# Reworking an antibody against a Bacillota aspartyl protease

The target is an aspartyl protease from Bacillota, and the sequence used may be only one domain of it.

Target: MKLELVNRLLEVEMTISYKGKTKIIDKLVIDTGAAHTLISSDIVEEIGIYFENGDPLVSAYGIGGEEYSFRKPVDFIKLGTHEIPEMKLDFGNLDDWGINGLIGLDILMNGKFIIDLEKLELVQNH

Starting antibody, heavy chain (HC) and light chain (LC), each numbered sequentially: VH: DVQLQQSGAELVRPGASVKLSCKASGYTFTKSPIHWVKQTPVHGLEWIGAINPKDGFQAYSQKFKGKATKTADKSSSTAYMELRSLTSEDSAVYYCTIIGNSPGGFDYWGQGTLVTVSS VL: DIVMTQSPKSMSMSVGERVTLSCKASENVENLLSWYQQKPEQSPKLLIYGISNRYTGVPDRFTGSGSATDFTLTLSSVQAEDLADYYCGQGYIVPYTFGAGTKLELK

In silico complex, binder last:
């Protein structure tokens, strides 16, 4: 699938399904430095994804200090033709970043993706 | 100098409530969540929860939900924790602490407040 | 909840000996593992954060190592002032959790 280079970041789209509702999320940055995928919580509220009592809270430490995200299983994600059922994703505030999320190694390694920087493609190695 | 100054020791009876304070200085109060930690000989160090003074967001341990209520006052740079319906199980040293420049590590601690619940 | 298991529970040492303390997490805590020292009547003090980063003012005889779920704190040459309780803790997933501690005593 094609990668879009925007402001020196490699962006893709991914489908998320939650309790029978689906959404295509754009402006997702490929981040091989992230162990876990993080999605903007604001953009998934319309499909019913929000923090609920009992959801795990996961801490991250960055320039803005200590931040929390919540972790939730979704029905599936689909990146290109690759689908991961019952995927656990992190959801948090990304308002200051101008992106809708970070695709981390949890998805990239599961799908055995190759990042082709010459062709700007995300290629799945089956 | 970052300092967390806690209120003094409390001797209280079962069924009462107590409100502990933690006054912060030497940093911008709204930039770091205030965390609370209980220490007993039996259970060791137990994290109770945190409050972010910036927006009031709270994280908490389910074990202490309903026992401990956290608040923060920006104007006095003071965090509070109220423990209700006290029992002997609540006798402990209670610390406030923050994570400053050490990801995942509590680098500044209050001196602790001893709470003793006795009949 | 992530369980932090420390061993040994206690250890008697002579000044100058090398000491290794173990901490094991029940789940991956990434690199958000810290070590604390606590002396009687004192608050815990941060020694190591991020598995291996010494906090300001911590002597270089303290070394943290490990990854994912298995961590160690090593004192290359124990001094009398190092006699204390030592705790590991994770700051990754709420609720944050600590080990039960290792007491380091003088022989």
């Amino acid at each position: 699938m094609k990668l879009e280079l925007v402001n020196r970041l490699l962006e893709v789209e991914m489908t998320i399904s939650y309790k029978g509702k689906t959404k295509i999320i754009d402006k997702l940055v490929i981040d091989t430095g992230a162990a876990h995928t993080l999605i903007s919580s604001d953009i998934v509220e319309e499909i019913g994804i929000y923090f609920e009592n009992g959801d795990p809270l996961v801490s991250a430490y960055g320039i803005g200090g200590e931040e929390y995200s919540f972790r939730k299983p979704v029905d599936f994600i689909k990146l290109g033709t690759h689908e991961i059922p019952e995927m656990k994703l992190d959801f948090g505030n990304l308002d200051d970043w101008g992106i809708n999320g970070l695709i981390g190694l949890d998805i990239l390694m599961n799908g055995k993706f190759i990042i082709d920087l010459e062709k700007l493609e995300l290629v799945q190695n089956h | 100098d970052v300092q967390l100054q806690q209120s003094g020791a409390e001797l209280v009876r079962p069924g009462a409530s107590v409100k502990l304070s933690c006054k912060a200085s030497g940093y911008t109060f709204t930039k770091s969540p205030i965390h609370w930690v209980k220490q007993t000989p039996v259970h060791g160090l137990e994290w109770i929860g945190a409050i972010n003074p910036k927006d009031g967001f709270q994280a908490y341990s389910q074990k202490f939900k309903g026992k401990a209520t956290k608040t923060a006052d920006k104007s006095s740079s003071t965090a509070y924790m109220e423990l209700r319906s006290l029992t002997s199980e609540d006798s402990a040293v209670y610390y406030c602490t923050i994570i400053g420049n050490s990801p995942g590590g509590f680098d500044y601690w209050g001196q602790g407040t001893l709470v003793t619940v006795s009949s | 909840d992530i369980v932090m298991t420390q061993s040994p529970k206690s250890m008697s040492m002579s000044v100058g000996e090398r000491v290794t303390l173990s901490c094991k997490a029940s789940e991956n805590v990434e690199n958000l593992l810290s070590w604390y020292q606590q002396k009687p009547e004192q608050s815990p003090k941060l020694l190591i954060y991020g598995i291996s980063n010494r906090y300001t003012g911590v002597p270089d005889r303290f070394t943290g190592s490990g990854s994912a779920t298995d961590f160690t704190l090593t004192l290359s040459s124990v001094q009398a002032e190092d006699l204390a309780d030592y705790y590991c803790g994770q700051g990754y997933i709420v609720p944050y959790t600590f080990g039960a501690g290792t007491k380091l005593e003088l022989k």

Every structure and every outcome below was computed by a model; none has been tested in the lab.

## 1. HC P33K/HC G104R/LC Y92F

The first candidate combined HC P33K in CDR-H1, HC G104R in CDR-H3 and LC Y92F in CDR-L3. Binding with these three replacements was predicted to worsen, and by a wide margin, so the starting design remained the incumbent.

In the incumbent, HC P33 rested against target E66, and HC G104 made only slight contact with target Y61. LC Y92 did more: it hydrogen-bonded to target H36 and R71, lay against V58, and paired backbone to backbone with S59. The model could not place the new interface with confidence. One likely factor is that phenylalanine lacks the hydroxyl tyrosine uses for hydrogen bonding, but the three changes cannot be separated.

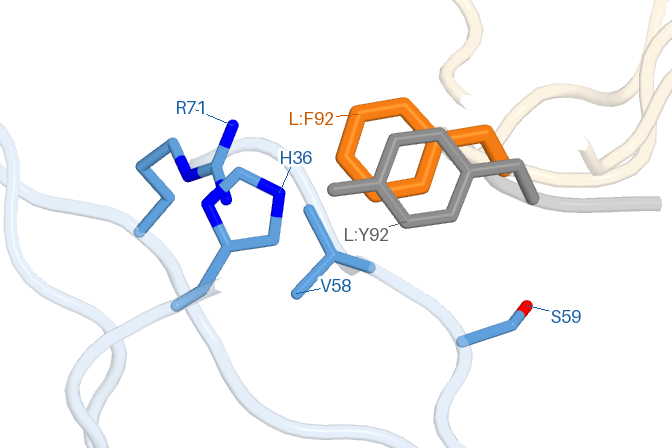
LC Y92F, with the old side chain in gray, the new one in orange and target residues H36, V58, S59 and R71 in blue. Here and below, any dashes link polar atoms that lie close in one sampled model; the text goes by what most predictions agree on, which may be fewer bonds.

## 2. HC F57R/HC P103V/LC G91K

The next candidate carried HC F57R in CDR-H2, HC P103V in CDR-H3 and LC G91K in CDR-L3. Due to this set, the interaction was predicted to be severely undermined, and the incumbent stayed.

HC F57 had been stacked against target Y68, and HC P103 against target Y61. LC G91 contributed through its backbone, with a hydrogen bond to target Y61. None of the three new residues had a reliable placement. Glycine has no side chain, so lysine brought both length and charge to a spot that had held neither, which may have hurt. The blame still belongs to the set, not to any one member.

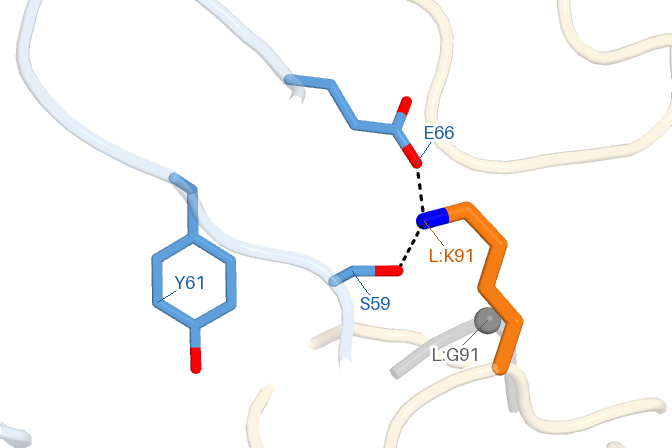
LC G91K, shown with target residues S59, Y61 and E66.

## 3. HC F57M/LC L32I/LC I93F

This candidate joined HC F57M in CDR-H2, LC L32I in CDR-L1 and LC I93F in CDR-L3. Relative to the running best, the trio was predicted to strengthen the association with the target, and all three replacements were carried forward.

HC M57 no longer held a steady contact with the target, although F57 had covered target Y68. LC I32 kept the contact with target Y61 that L32 had made. The visible gain was at LC 93, where isoleucine had only grazed target L57, V58 and R71, while phenylalanine settled against V58. A larger nonpolar side chain beside a valine is a plausible source of the improvement, but the candidate does not isolate it.

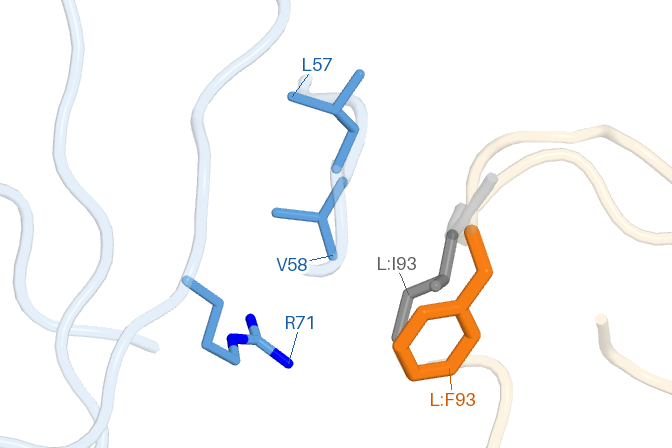
LC I93F, shown with target residues L57, V58 and R71.

## 4. HC P103L/LC Y92L/LC F93R

Here HC P103L in CDR-H3 was combined with two neighbors in CDR-L3, LC Y92L and LC F93R. Binding with this combination was expected to worsen greatly, and the incumbent was unchanged.

HC P103 had leaned on target Y61. LC Y92 had hydrogen-bonded to target R71, covered V58 and paired through its backbone with S59, while LC F93 also covered V58. No trustworthy arrangement emerged for the replacements. Arginine is charged and so probably a poor substitute for phenylalanine against V58, but the losses at 92 or 103 could matter as much.

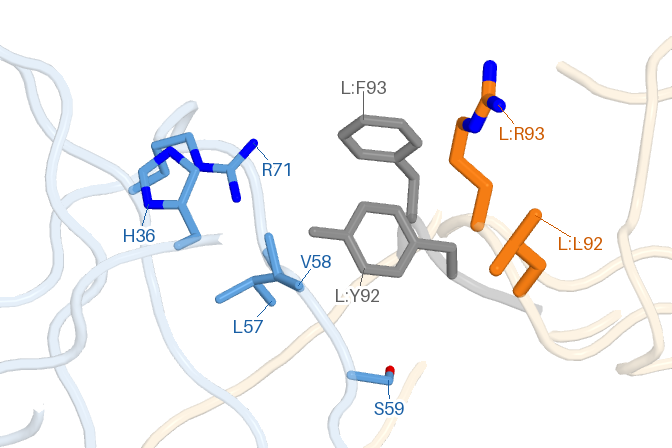
LC Y92L and LC F93R, shown with target residues H36, L57, V58, S59 and R71.

## 5. LC G91D

A single replacement followed in CDR-L3, LC G91D. Due to this change, the interaction was predicted to be undermined, clearly though not drastically, and G91 was retained.

The backbone hydrogen bond from LC 91 to target Y61 survived, and the aspartate side chain added another to the same tyrosine. Meanwhile, LC Y96 lost its own hydrogen bond to Y61. The new contact thus seems to have replaced an old one instead of adding to the total, which may be why the extra polar group brought no benefit.

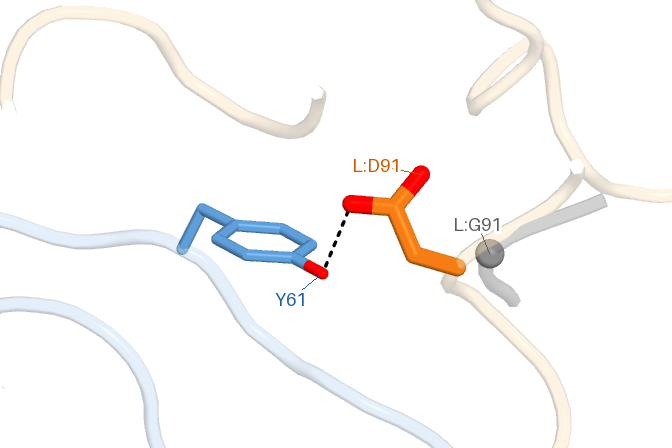
LC G91D, shown with target residue Y61.

## 6. HC P103V

This candidate tested HC P103V in CDR-H3 by itself. Relative to the running best, it was predicted to leave the association with the target essentially unaltered, and the incumbent kept its proline.

Both proline and valine rested against target Y61. Elsewhere, LC Y96 lost a hydrogen bond to target E66, without a noticeable overall penalty. The likely reason for the tie is that one small nonpolar side chain stood in for another. In this background, at least, P103V was harmless, which makes it a less likely culprit in the second candidate.

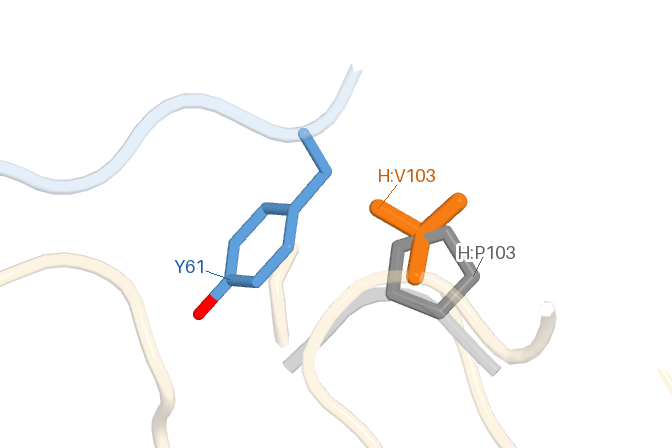
HC P103V, shown with target residue Y61.

## 7. LC F93Y

Next came LC F93Y in CDR-L3, which adds a hydroxyl to the aromatic ring. Binding with this replacement was predicted to worsen, and F93 stayed in the incumbent.

On contacts alone, the result is surprising. Tyrosine still covered target V58 and also hydrogen-bonded to target R71, while HC K54 formed a salt bridge with target E67. Nothing listed was lost. The contacts therefore do not explain the decline; a possible cost of placing a polar group in a largely nonpolar spot is only a guess.

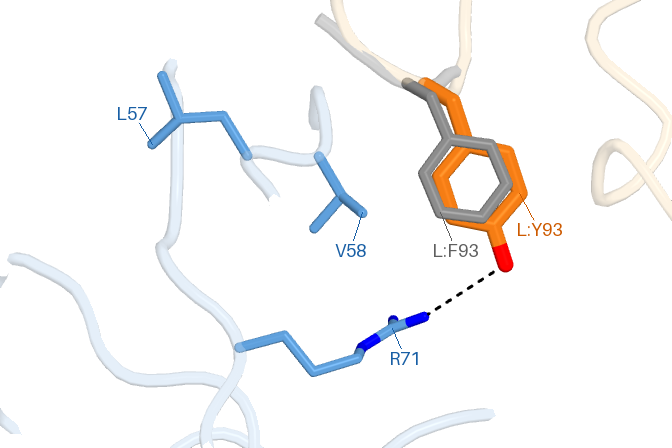
LC F93Y, shown with target residues L57, V58 and R71.

## 8. HC I99P/LC G91Q/LC Y96F

This candidate paired HC I99P in CDR-H3 with two CDR-L3 replacements, LC G91Q and LC Y96F. Due to the three together, the interaction was predicted to be undermined, and none was adopted.

HC I99 had covered target Y61, whereas P99 merely brushed target E66. LC Q91 kept the backbone hydrogen bond to Y61 and gained one to S59. LC Y96 had hydrogen-bonded to target S59, Y61 and E66 and rested on S59; F96 shifted to contact with Y68. Without a hydroxyl, phenylalanine could not replace those hydrogen bonds, a probable contributor alongside the weakened contact at HC 99.

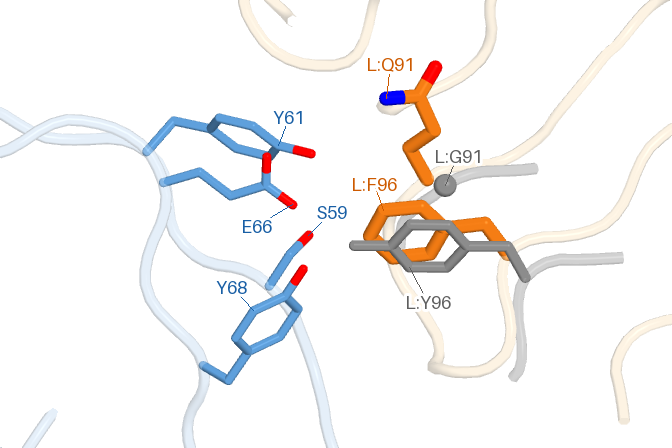
LC Y96F and LC G91Q, shown with target residues S59, Y61, E66 and Y68.

## 9. HC I99V/LC G91R/LC Y92R

HC I99V in CDR-H3 was now joined by two arginines in CDR-L3, LC G91R and LC Y92R. Relative to the running best, this set was predicted to weaken the association with the target dramatically, leaving the incumbent in place.

The residues replaced were HC I99, which covered target Y61; LC G91, with its backbone hydrogen bond to Y61; and LC Y92, which reached target V58, S59 and R71. The model offered no dependable placement for their successors. An arginine at LC 92 would face target R71, so repulsion between like charges may have contributed. The valine at HC 99 cannot be judged from this result.

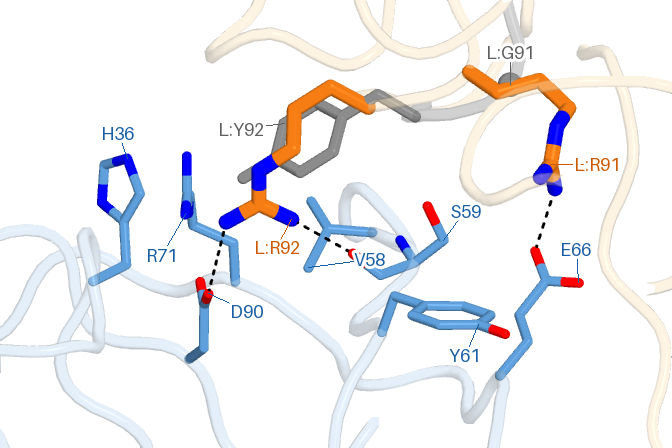
LC Y92R and LC G91R, shown with target residues H36, V58, S59, Y61, E66, R71 and D90.

## 10. HC P33G

The next candidate returned to CDR-H1 with HC P33G alone. Binding with this replacement was predicted to improve, and G33 joined the incumbent.

Proline had rested on target E66; glycine scarcely touched it. LC Y96 also lost its hydrogen bond to E66, while the backbone of LC Y92 gained one to target S59. Giving up the contact at HC 33 may have cost little because proline is nonpolar and glutamate is charged. How a change in the heavy chain led to the gain at LC Y92 is not clear from the contacts.

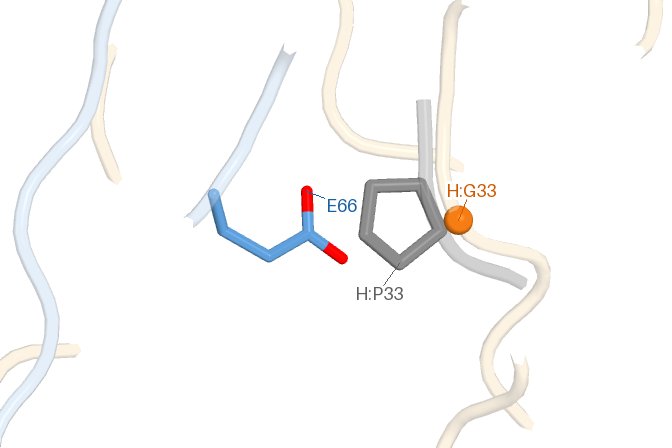
HC P33G, shown with target residue E66.

## 11. HC G104P

HC G104P, in CDR-H3, was also tried alone. Due to this replacement, the interaction was predicted to be undermined, so G104 stayed.

Glycine had made only marginal contact with target Y61, and proline rested on it more fully. Against that, LC Y92 lost the backbone hydrogen bond to target S59 that had appeared with G33. The added nonpolar contact apparently did not make up for the lost polar one.

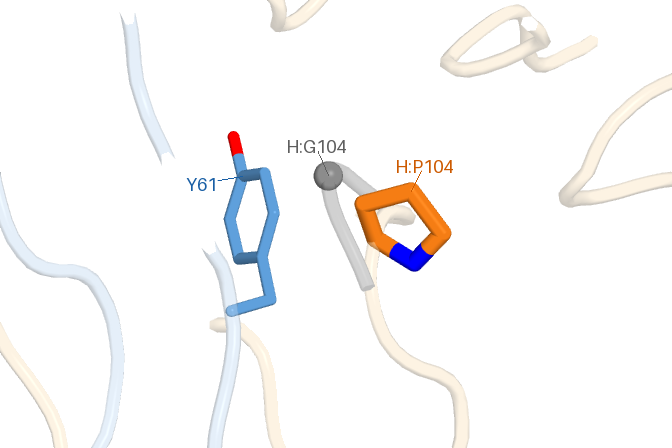
HC G104P, shown with target residue Y61.

## 12. HC H35Y

In CDR-H1, HC H35Y was the only replacement. Relative to the running best, it was predicted to weaken the association with the target very substantially, and H35 was kept.

HC H35 had hydrogen-bonded to target E66. With tyrosine there, the model no longer gave a confident interface. Tyrosine can also form hydrogen bonds, so its greater size is the likelier problem, though this remains an inference.

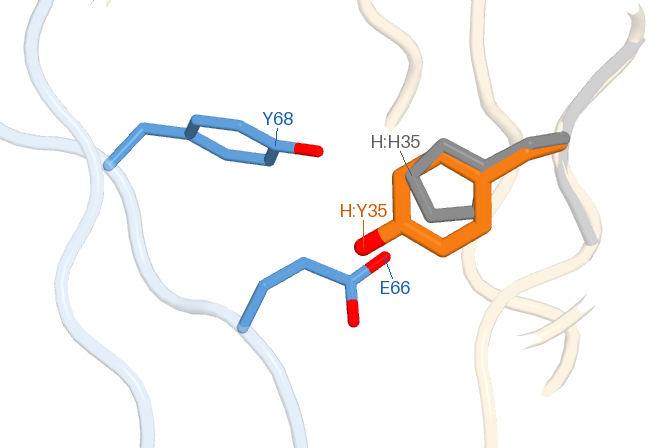
HC H35Y, with the variant laid onto the earlier design's pose, alongside target residues E66 and Y68.

## 13. LC V94W

LC V94W placed a much larger residue in CDR-L3. Binding with this replacement was predicted to worsen sharply, and the incumbent retained V94.

LC V94 had paired backbone to backbone with target L57 while its side chain lay against L57 and Y68. Tryptophan is also largely nonpolar, but it left no confidently placed interface. Its bulk probably did not suit a site occupied by compact valine.

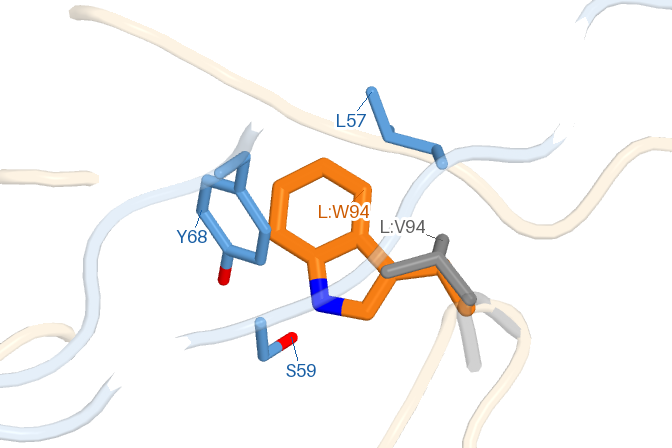
LC V94W, with the variant laid onto the earlier design's pose, alongside target residues L57, S59 and Y68.

## 14. LC E30N/LC G91N/LC Y96Q

This candidate brought together LC E30N in CDR-L1 with LC G91N and LC Y96Q in CDR-L3. Due to the trio, the interaction was predicted to be heavily undermined, and all three were left out.

LC E30 had hydrogen-bonded to target H36; N30 instead bonded to the backbone of target A35. LC N91 preserved the backbone hydrogen bond to target Y61. LC Q96 kept a hydrogen bond to target S59 but lost the one to Y61, along with its contact against S59. HC P103 also came away from Y61, and the LC Y92 backbone lost its hydrogen bond to S59. New contacts appeared, including HC G33 to target E66 and LC Y92 to target H36 and D90, but they evidently did not compensate. Glutamine's lack of an aromatic ring may be part of the reason.

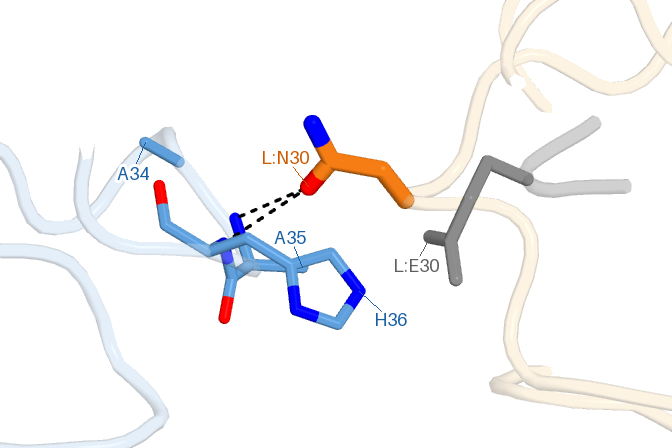
LC E30N, shown with target residues A34, A35 and H36.

## The final design

The tenth candidate finished as the overall best, predicted to be far better than the start, with moderate confidence in its interface. It carries HC P33G, HC F57M, LC L32I and LC I93F.

Final antibody, HC and LC: VH: DVQLQQSGAELVRPGASVKLSCKASGYTFTKSGIHWVKQTPVHGLEWIGAINPKDGMQAYSQKFKGKATKTADKSSSTAYMELRSLTSEDSAVYYCTIIGNSPGGFDYWGQGTLVTVSS VL: DIVMTQSPKSMSMSVGERVTLSCKASENVENILSWYQQKPEQSPKLLIYGISNRYTGVPDRFTGSGSATDFTLTLSSVQAEDLADYYCGQGYFVPYTFGAGTKLELK

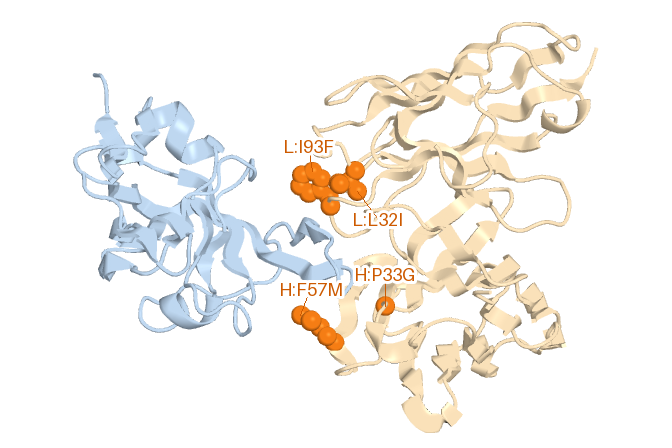
The whole final complex, with the target in pale blue, the binder in pale orange and the side chains that differ from the start as orange spheres.

## What this target wants from a binder

The predictions favor a light chain that lines CDR-L3 up along target L57, V58 and S59. At LC 92, tyrosine is the safest choice: phenylalanine, leucine and arginine all appeared in failing sets, though never alone. LC 93 favors a nonpolar aromatic; tyrosine was worse by itself, and arginine failed in company. LC 94 favors compact valine over tryptophan.

LC G91 is best left as glycine. Aspartate alone was worse, and every set with a larger residue there also lost ground. LC Y96 offers both a ring and a hydroxyl, and sets with phenylalanine or glutamine fared poorly. LC E30, which reaches target H36, is worth keeping, though its replacement was never isolated.

On the heavy chain, H35 should stay to meet target E66, while position 33 favors glycine over proline. Target Y61 suits modest nonpolar side chains: proline and valine were interchangeable at HC 103, and isoleucine remains the prudent choice at HC 99. HC G104 is better than proline there. Methionine at HC 57 and isoleucine at LC 32 belong to a winning set, but their separate value is unknown.

Above all, the predictions warn against bulk or charge where small or nonpolar residues already fit, and against counting contacts as proof: several candidates gained them and still fell behind.